Designing a minibinder against a Microbacterium DUF600 protein

This site asks a binder to deal with several kinds of chemistry at once. It combines a helix rich in acidic residues, a strand with backbone groups available for hydrogen bonding, and loops that mix charged and hydrophobic side chains. Covering such a surface displaces water, which is costly wherever a polar group is left without a partner.

The target is a DUF600 domain-containing protein from Microbacterium, possibly just one domain of it: MSAESDILAGLFAAWTALAEEFVAGAPDVRALYIYASSERGMTFANLYVDQRGSVRHPGRVDGIPGDTARVSRLQDLLTDDLFDAEDALSAAGIPRPTEYRMLFDPVTRVLDIQLSHDEQYAADDGRSPIRGVEYWLGDRAPTL

The starting design is a 65-residue minibinder: MRRRPISVRAERRGNNLIIRFRTANGTSIVIVFRLREDEDIEDVFDQFLAWLERSDGADFILFNV

All structures and outcomes here are computed, with no measured affinities behind them.

In the starting model, the binder's third strand pairs with the target's backbone at G41 and T43. Its second strand also faces the target, while its helix and the following loop lie against the target's loop around S128 and I130. Each trial makes substitutions in the binder and is compared with the reference, the best design so far.

Trial 1 is S28T, and predicted affinity falls. Both serine and threonine at this third-strand position hydrogen bond through their backbone to the target's Q75, and threonine adds packing against the target's V71. The contacts do not explain the loss, so the starting design stays as the reference.

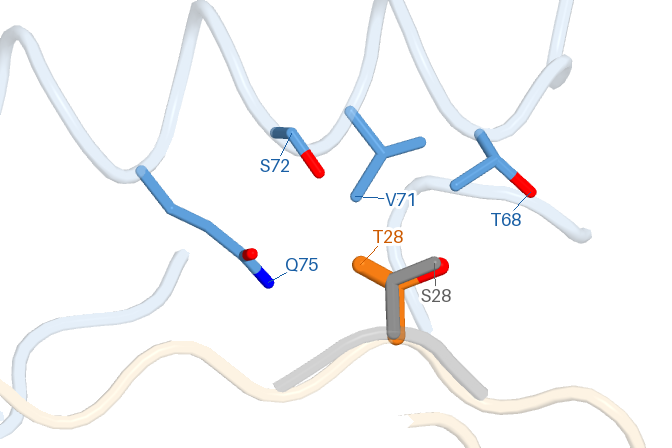
S28T beside the target's T68, V71, S72 and Q75, with the old side chain gray, the new one orange and target residues blue. Here and below, any dashes link polar atoms that lie close in one sampled model; the text follows the consensus of the predictions, so the two can differ.

Trial 2 pairs D56Y with F60V, and predicted affinity is about unchanged. In the binder's loop, D56 lies against the target's R131, whereas tyrosine hydrogen bonds to the target's S128 and covers I130 and L144. Those are the hydrophobic residues that F60 covers and the smaller valine gives up. One aromatic ring may be standing in for the other. Neither substitution is kept.

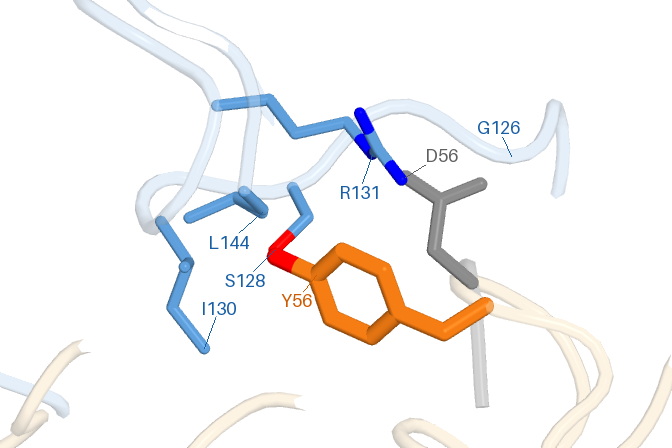
D56Y with the target's G126, S128, I130, R131 and L144.

Trial 3 combines N16R and D59P, and predicted affinity rises sharply. On the second strand, N16 only grazes the target's F83. Arginine rests against that ring and forms a salt bridge with the target's D80, a natural use for a long, positive side chain beside an acidic helix. Loop position 59 has no lasting target contact as either residue, but proline may stiffen the loop, and the binder's nearby D56 gains contacts with the target's R127 and the backbone of S128. The credit cannot be divided, and both substitutions enter the new reference.

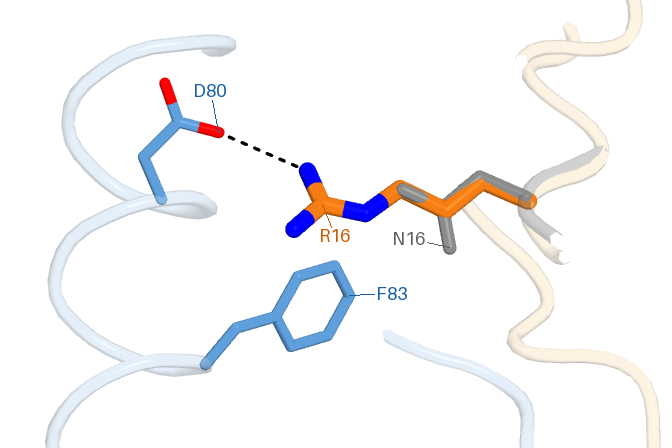
N16R with the target's D80 and F83.

With S55A in trial 4, predicted affinity falls. Either side chain only brushes the target's G126 and S128, but the binder's neighboring D56 loses its new contacts with R127 and the S128 backbone. The serine hydroxyl may help shape this binder loop, though that is an indirect inference.

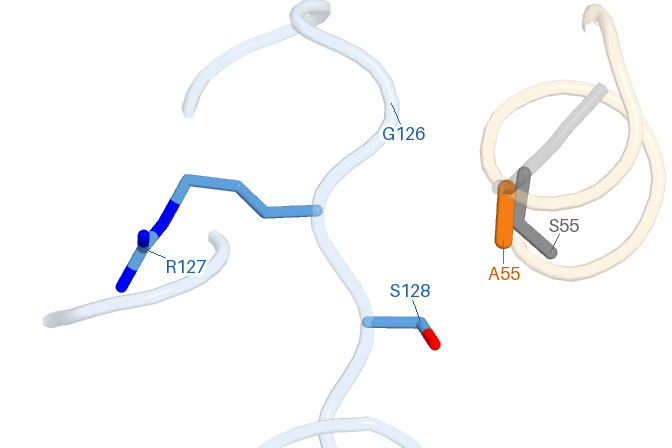
S55A with the target's G126, R127 and S128.

Trial 5, S28A, also lowers predicted affinity. The backbone hydrogen bond to the target's Q75 survives, while the binder's D56 loses contacts with the target's loop. Since both removing the hydroxyl and adding a methyl beside it do harm, serine's combination of small size and polarity may be what suits this spot.

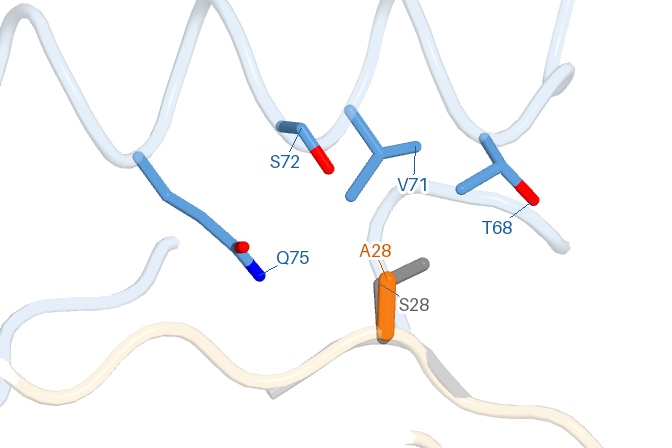
S28A with the target's T68, V71, S72 and Q75.

In trial 6, T27I brings predicted affinity down. Threonine, on the third strand, sits against the target's H57, and isoleucine keeps that contact while also reaching L144. The added hydrophobic contact does not pay off, perhaps because a small polar residue fits this partly polar corner better.

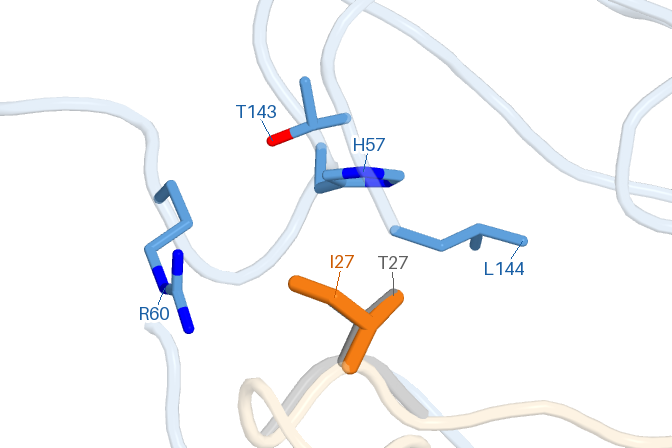
T27I with the target's H57, R60, T143 and L144.

Trial 7 makes N25E, and predicted affinity falls steeply. N25, in the turn between the binder's second and third strands, hydrogen bonds to the backbone of the target's L144. Glutamate merely lies against L144, although the binder's backbone bond to the target's R60 remains. An asparagine amide can donate a hydrogen bond and a carboxylate cannot. L144 also ends the target chain as shown, so its terminal negative charge may repel glutamate.

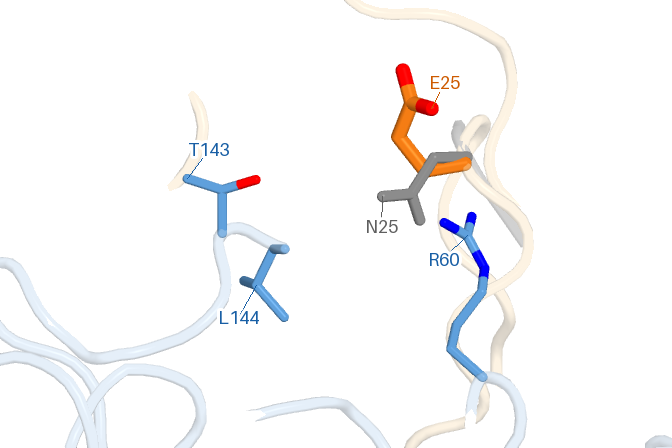
N25E with the target's R60, T143 and L144.

For trial 8, I31V and R34Q together cause a large fall in predicted affinity. On the third strand, R34 lies on the target's F83 and forms salt bridges with E86 and D87. Glutamine keeps only the backbone pairing with G41, and the binder's R16 loses its bridge to D80 too. Valine at 31 still touches the target's M42 but no longer reaches F44. Lost charge pairing looks important, even though R34 sits near the target's like-charged R96, but the lost packing could also contribute.

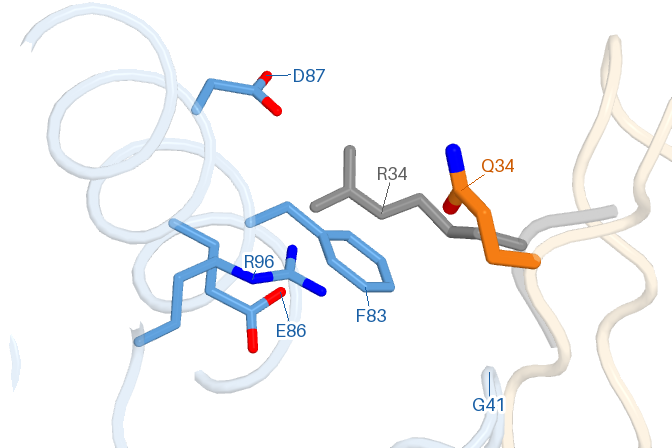
R34Q with the target's G41, F83, E86, D87 and R96.

Trial 9 is R20N, and predicted affinity drops a long way. From the second strand, arginine forms a salt bridge with the target's D76, while the short, neutral asparagine just skims S72. As this substitution comes alone, it is more direct evidence that pairing with the acidic helix matters.

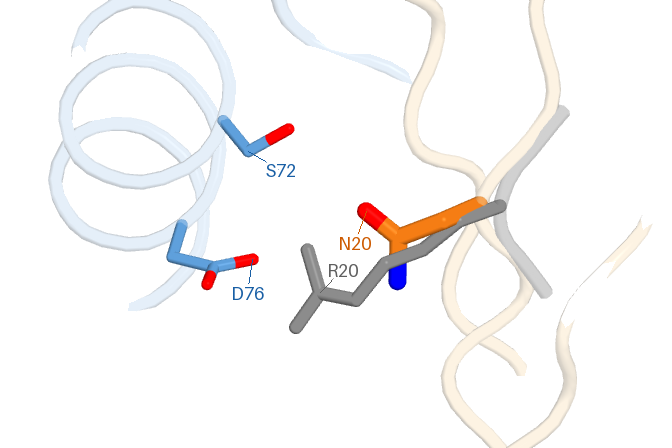
R20N with the target's S72 and D76.

T23D, in trial 10, sends predicted affinity sharply down. Threonine on the second strand packs against the target's L144, whereas aspartate makes only glancing contact with L144 and R60. The binder's N25 also loses its hydrogen bond to the L144 backbone. A carboxylate is a poor partner for a leucine, and it may disturb the adjoining turn.

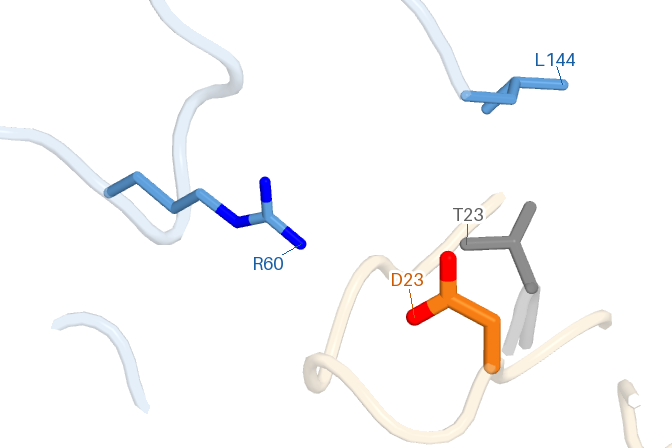
T23D with the target's R60 and L144.

Trial 11 combines R16S and R34M, and predicted affinity falls heavily. Serine loses the contacts with the target's D80 and F83. Methionine retains the backbone pairing with G41 but neither bridges to E86 and D87 nor packs on F83, despite being long and hydrophobic. The result fits a need for positive charge here, without showing which arginine matters more.

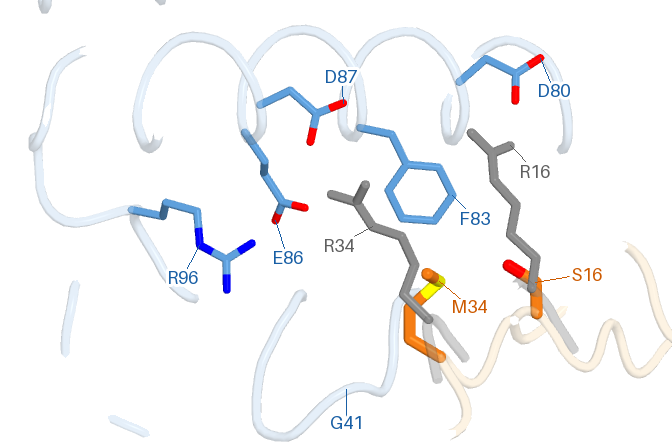
R34M and R16S with the target's G41, D80, F83, E86, D87 and R96.

In trial 12, S28I produces a large drop in predicted affinity. Isoleucine keeps the backbone bond to the target's Q75 and adds contact with T68, while the binder's D56 loses contacts with the target's loop. Threonine, alanine and isoleucine all fare worse than serine, and the bulkiest fares worst. That suggests a tight, polar site, though the contacts show no specific job for the hydroxyl.

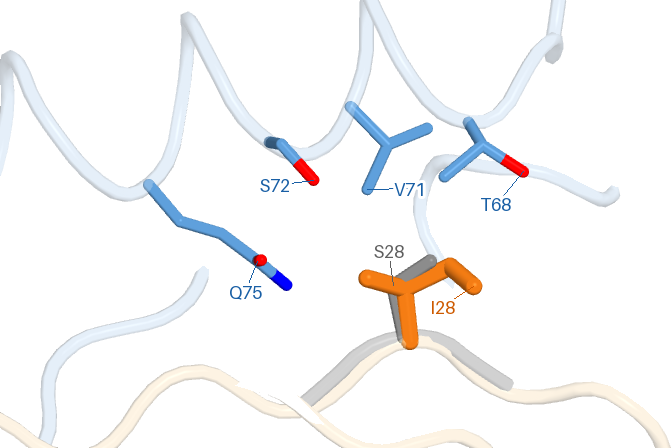
S28I with the target's T68, V71, S72 and Q75.

Trial 13 makes V32T and R54H, and predicted affinity falls. Threonine preserves valine's strand pairing with the target's T43 and its packing on T79 and F83. In the binder's helix, position 54 only grazes the target's G126 in both models compared here. With these contacts unchanged, the cause is uncertain. A hydroxyl in valine's hydrophobic seat could be costly, as could losing a positive charge near the target's D124.

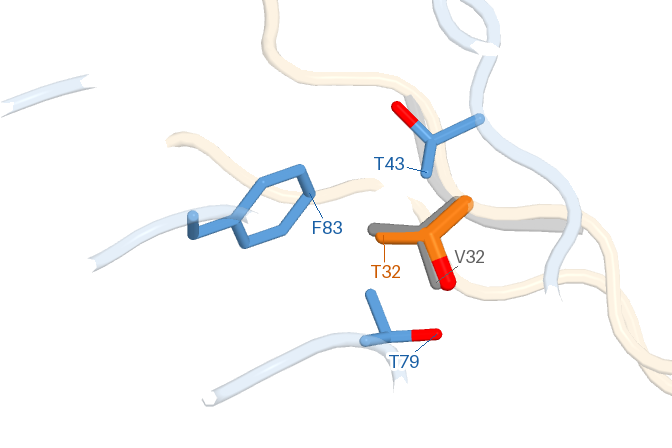
V32T with the target's T43, T79 and F83.

With S7T in trial 14, predicted affinity falls sharply. Neither residue at this binder loop position has a sustained target contact, so there is no direct explanation. Elsewhere, the binder's I31 loses the target's F44, and D56 loses R127 and the S128 backbone. Those D56 contacts vanish after many unrelated substitutions, so their loss is weak evidence for any particular mechanism.

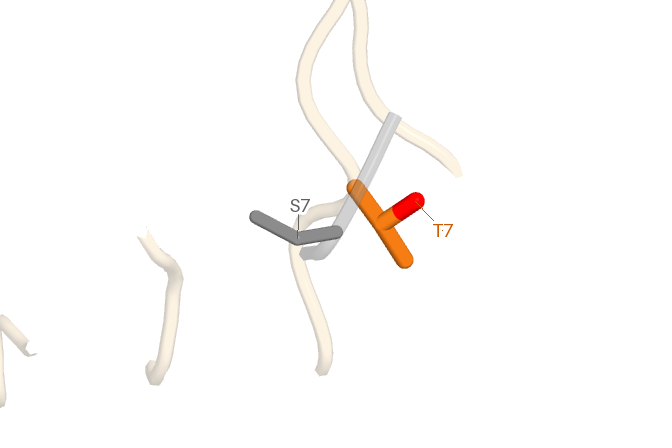
S7T, with no target residue close enough to be drawn.

Trial 15 pairs T23F with T27R, and predicted affinity is far lower. Phenylalanine touches the target's L144, as threonine does. Arginine keeps the contact with H57, adds packing on R60 and L144, and hydrogen bonds to the backbone of T143 and L144. However, the binder's N25 loses its own bond to L144, as it does with T23D. The larger residues may crowd the turn, and arginine brings positive charge close to the target's R60, but neither substitution can be blamed alone.

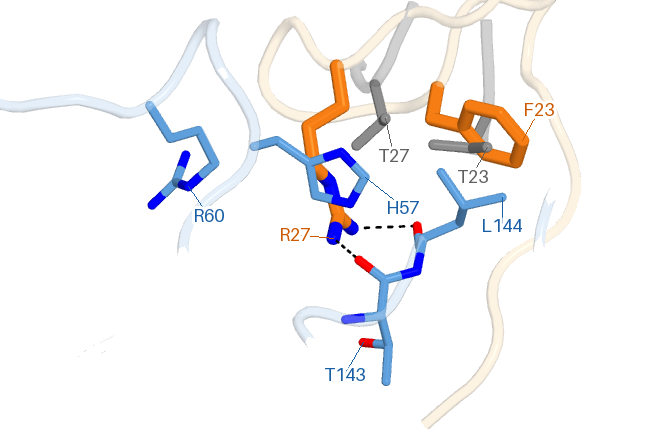
T27R and T23F with the target's H57, R60, T143 and L144.

Trial 16, F33G, cuts predicted affinity severely. The third-strand phenylalanine packs against the target's M42, which glycine scarcely touches, and the binder's I31 and W51 lose their contacts with M42 as well. The ring appears to hold together a hydrophobic cluster around the methionine. Glycine probably also destabilizes the strand.

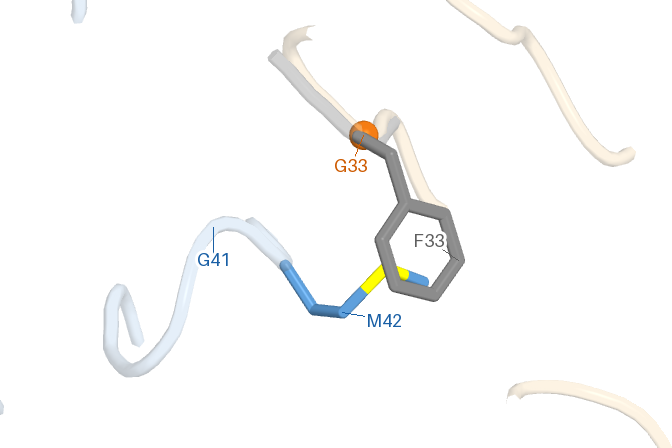
F33G with the target's G41 and M42.

In trial 17, R20K and L52K together give a steep fall in predicted affinity. Lysine at 20 keeps the salt bridge to the target's D76. In the binder's helix, L52 lightly touches the target's I130, and its replacement has no regular target contact. Lysine there may upset the binder's own hydrophobic packing, or arginine's broader charged group may suit D76 better. This pair cannot separate the two possibilities.

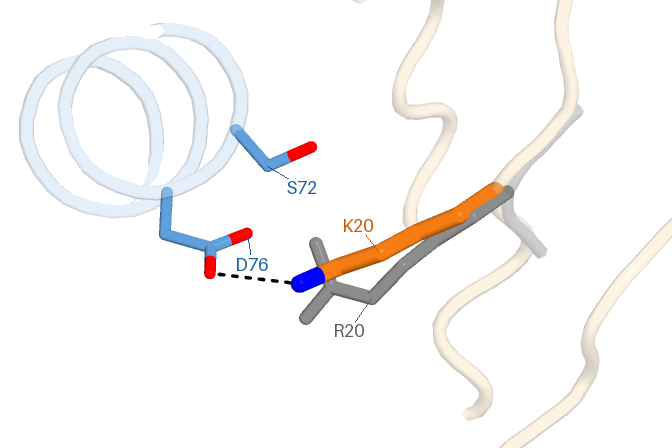
R20K with the target's S72 and D76.

Trial 18 is I29L, and predicted affinity falls a long way. Isoleucine on the third strand contacts the target's I130, and leucine touches both I130 and F44, so lost local packing is not an evident cause. Isoleucine's branch near the backbone favors strand geometry, which may matter more. The binder's D56 also loses contacts with the target's R127, S128 and R131.

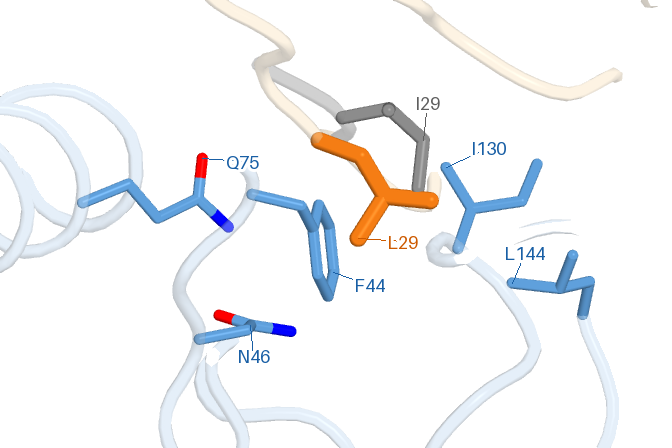
I29L with the target's F44, N46, Q75, I130 and L144.

With V30L in trial 19, predicted affinity rises. Valine lies against the target's Q75, and the longer leucine extends that packing to D76 with no other contact lost. Position 30 points to the opposite face of the strand from 29, where there seems to be room for more side chain along the target's helix. V30L is kept in the new reference.

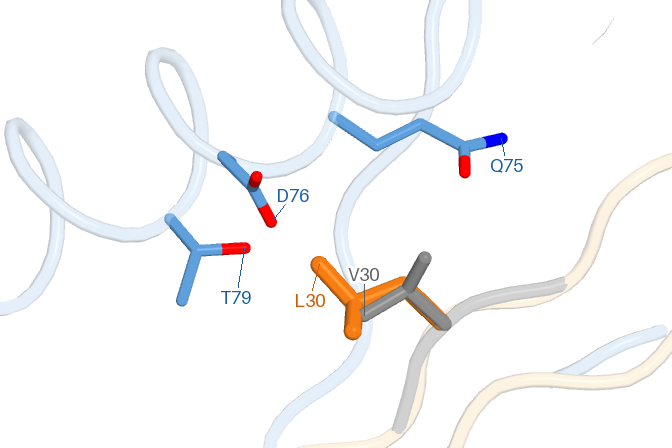
V30L with the target's Q75, D76 and T79.

The best design carries N16R, D59P and V30L, and its predicted affinity is far above that of the start, with a confidently modelled interface: MRRRPISVRAERRGNRLIIRFRTANGTSILIVFRLREDEDIEDVFDQFLAWLERSDGAPFILFNV

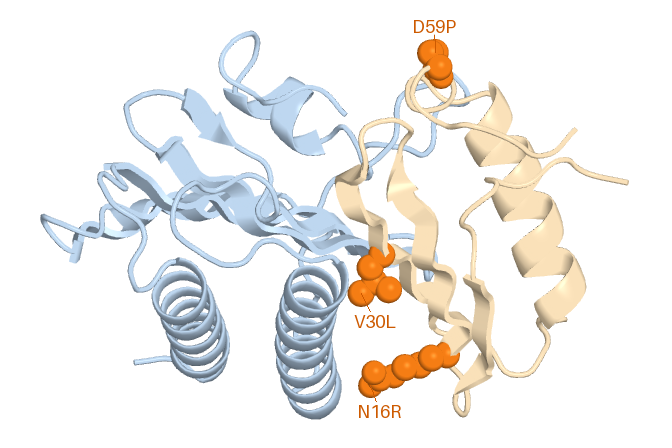
The whole final complex, with the target pale blue, the binder pale orange and the side chains that differ from the start as orange spheres.

The predictions favor a binder that pairs a strand with the target's G41 and T43 and meets the acidic helix with long, positive side chains. Binder R20 pairs with the target's D76, R16 with D80, and R34 with E86 and D87. Of these, R20 has the clearest individual support, since the others change only in pairs, and the proline at 59 comes with R16.

They also favor well-fitted hydrophobic residues on both faces of that strand. Binder I29 meets the target's I130, while I31 and F33 join F48 and W51 around the target's M42. On the other face, L30 and V32 lie along the target's helix from Q75 to F83. Around the turn, the preference is for the compact polar residues T23, N25, T27 and S28, and the binder loop containing S55, D56 and F60 is best left as it is.

The changes to avoid, by these predictions, are removing the arginines, placing acids beside the target's L144, emptying the cluster around M42, and adding bulk at the turn simply to gain contacts. Even conservative substitutions such as I29L and S7T can be costly in the models, so chemical similarity alone is an unreliable guide.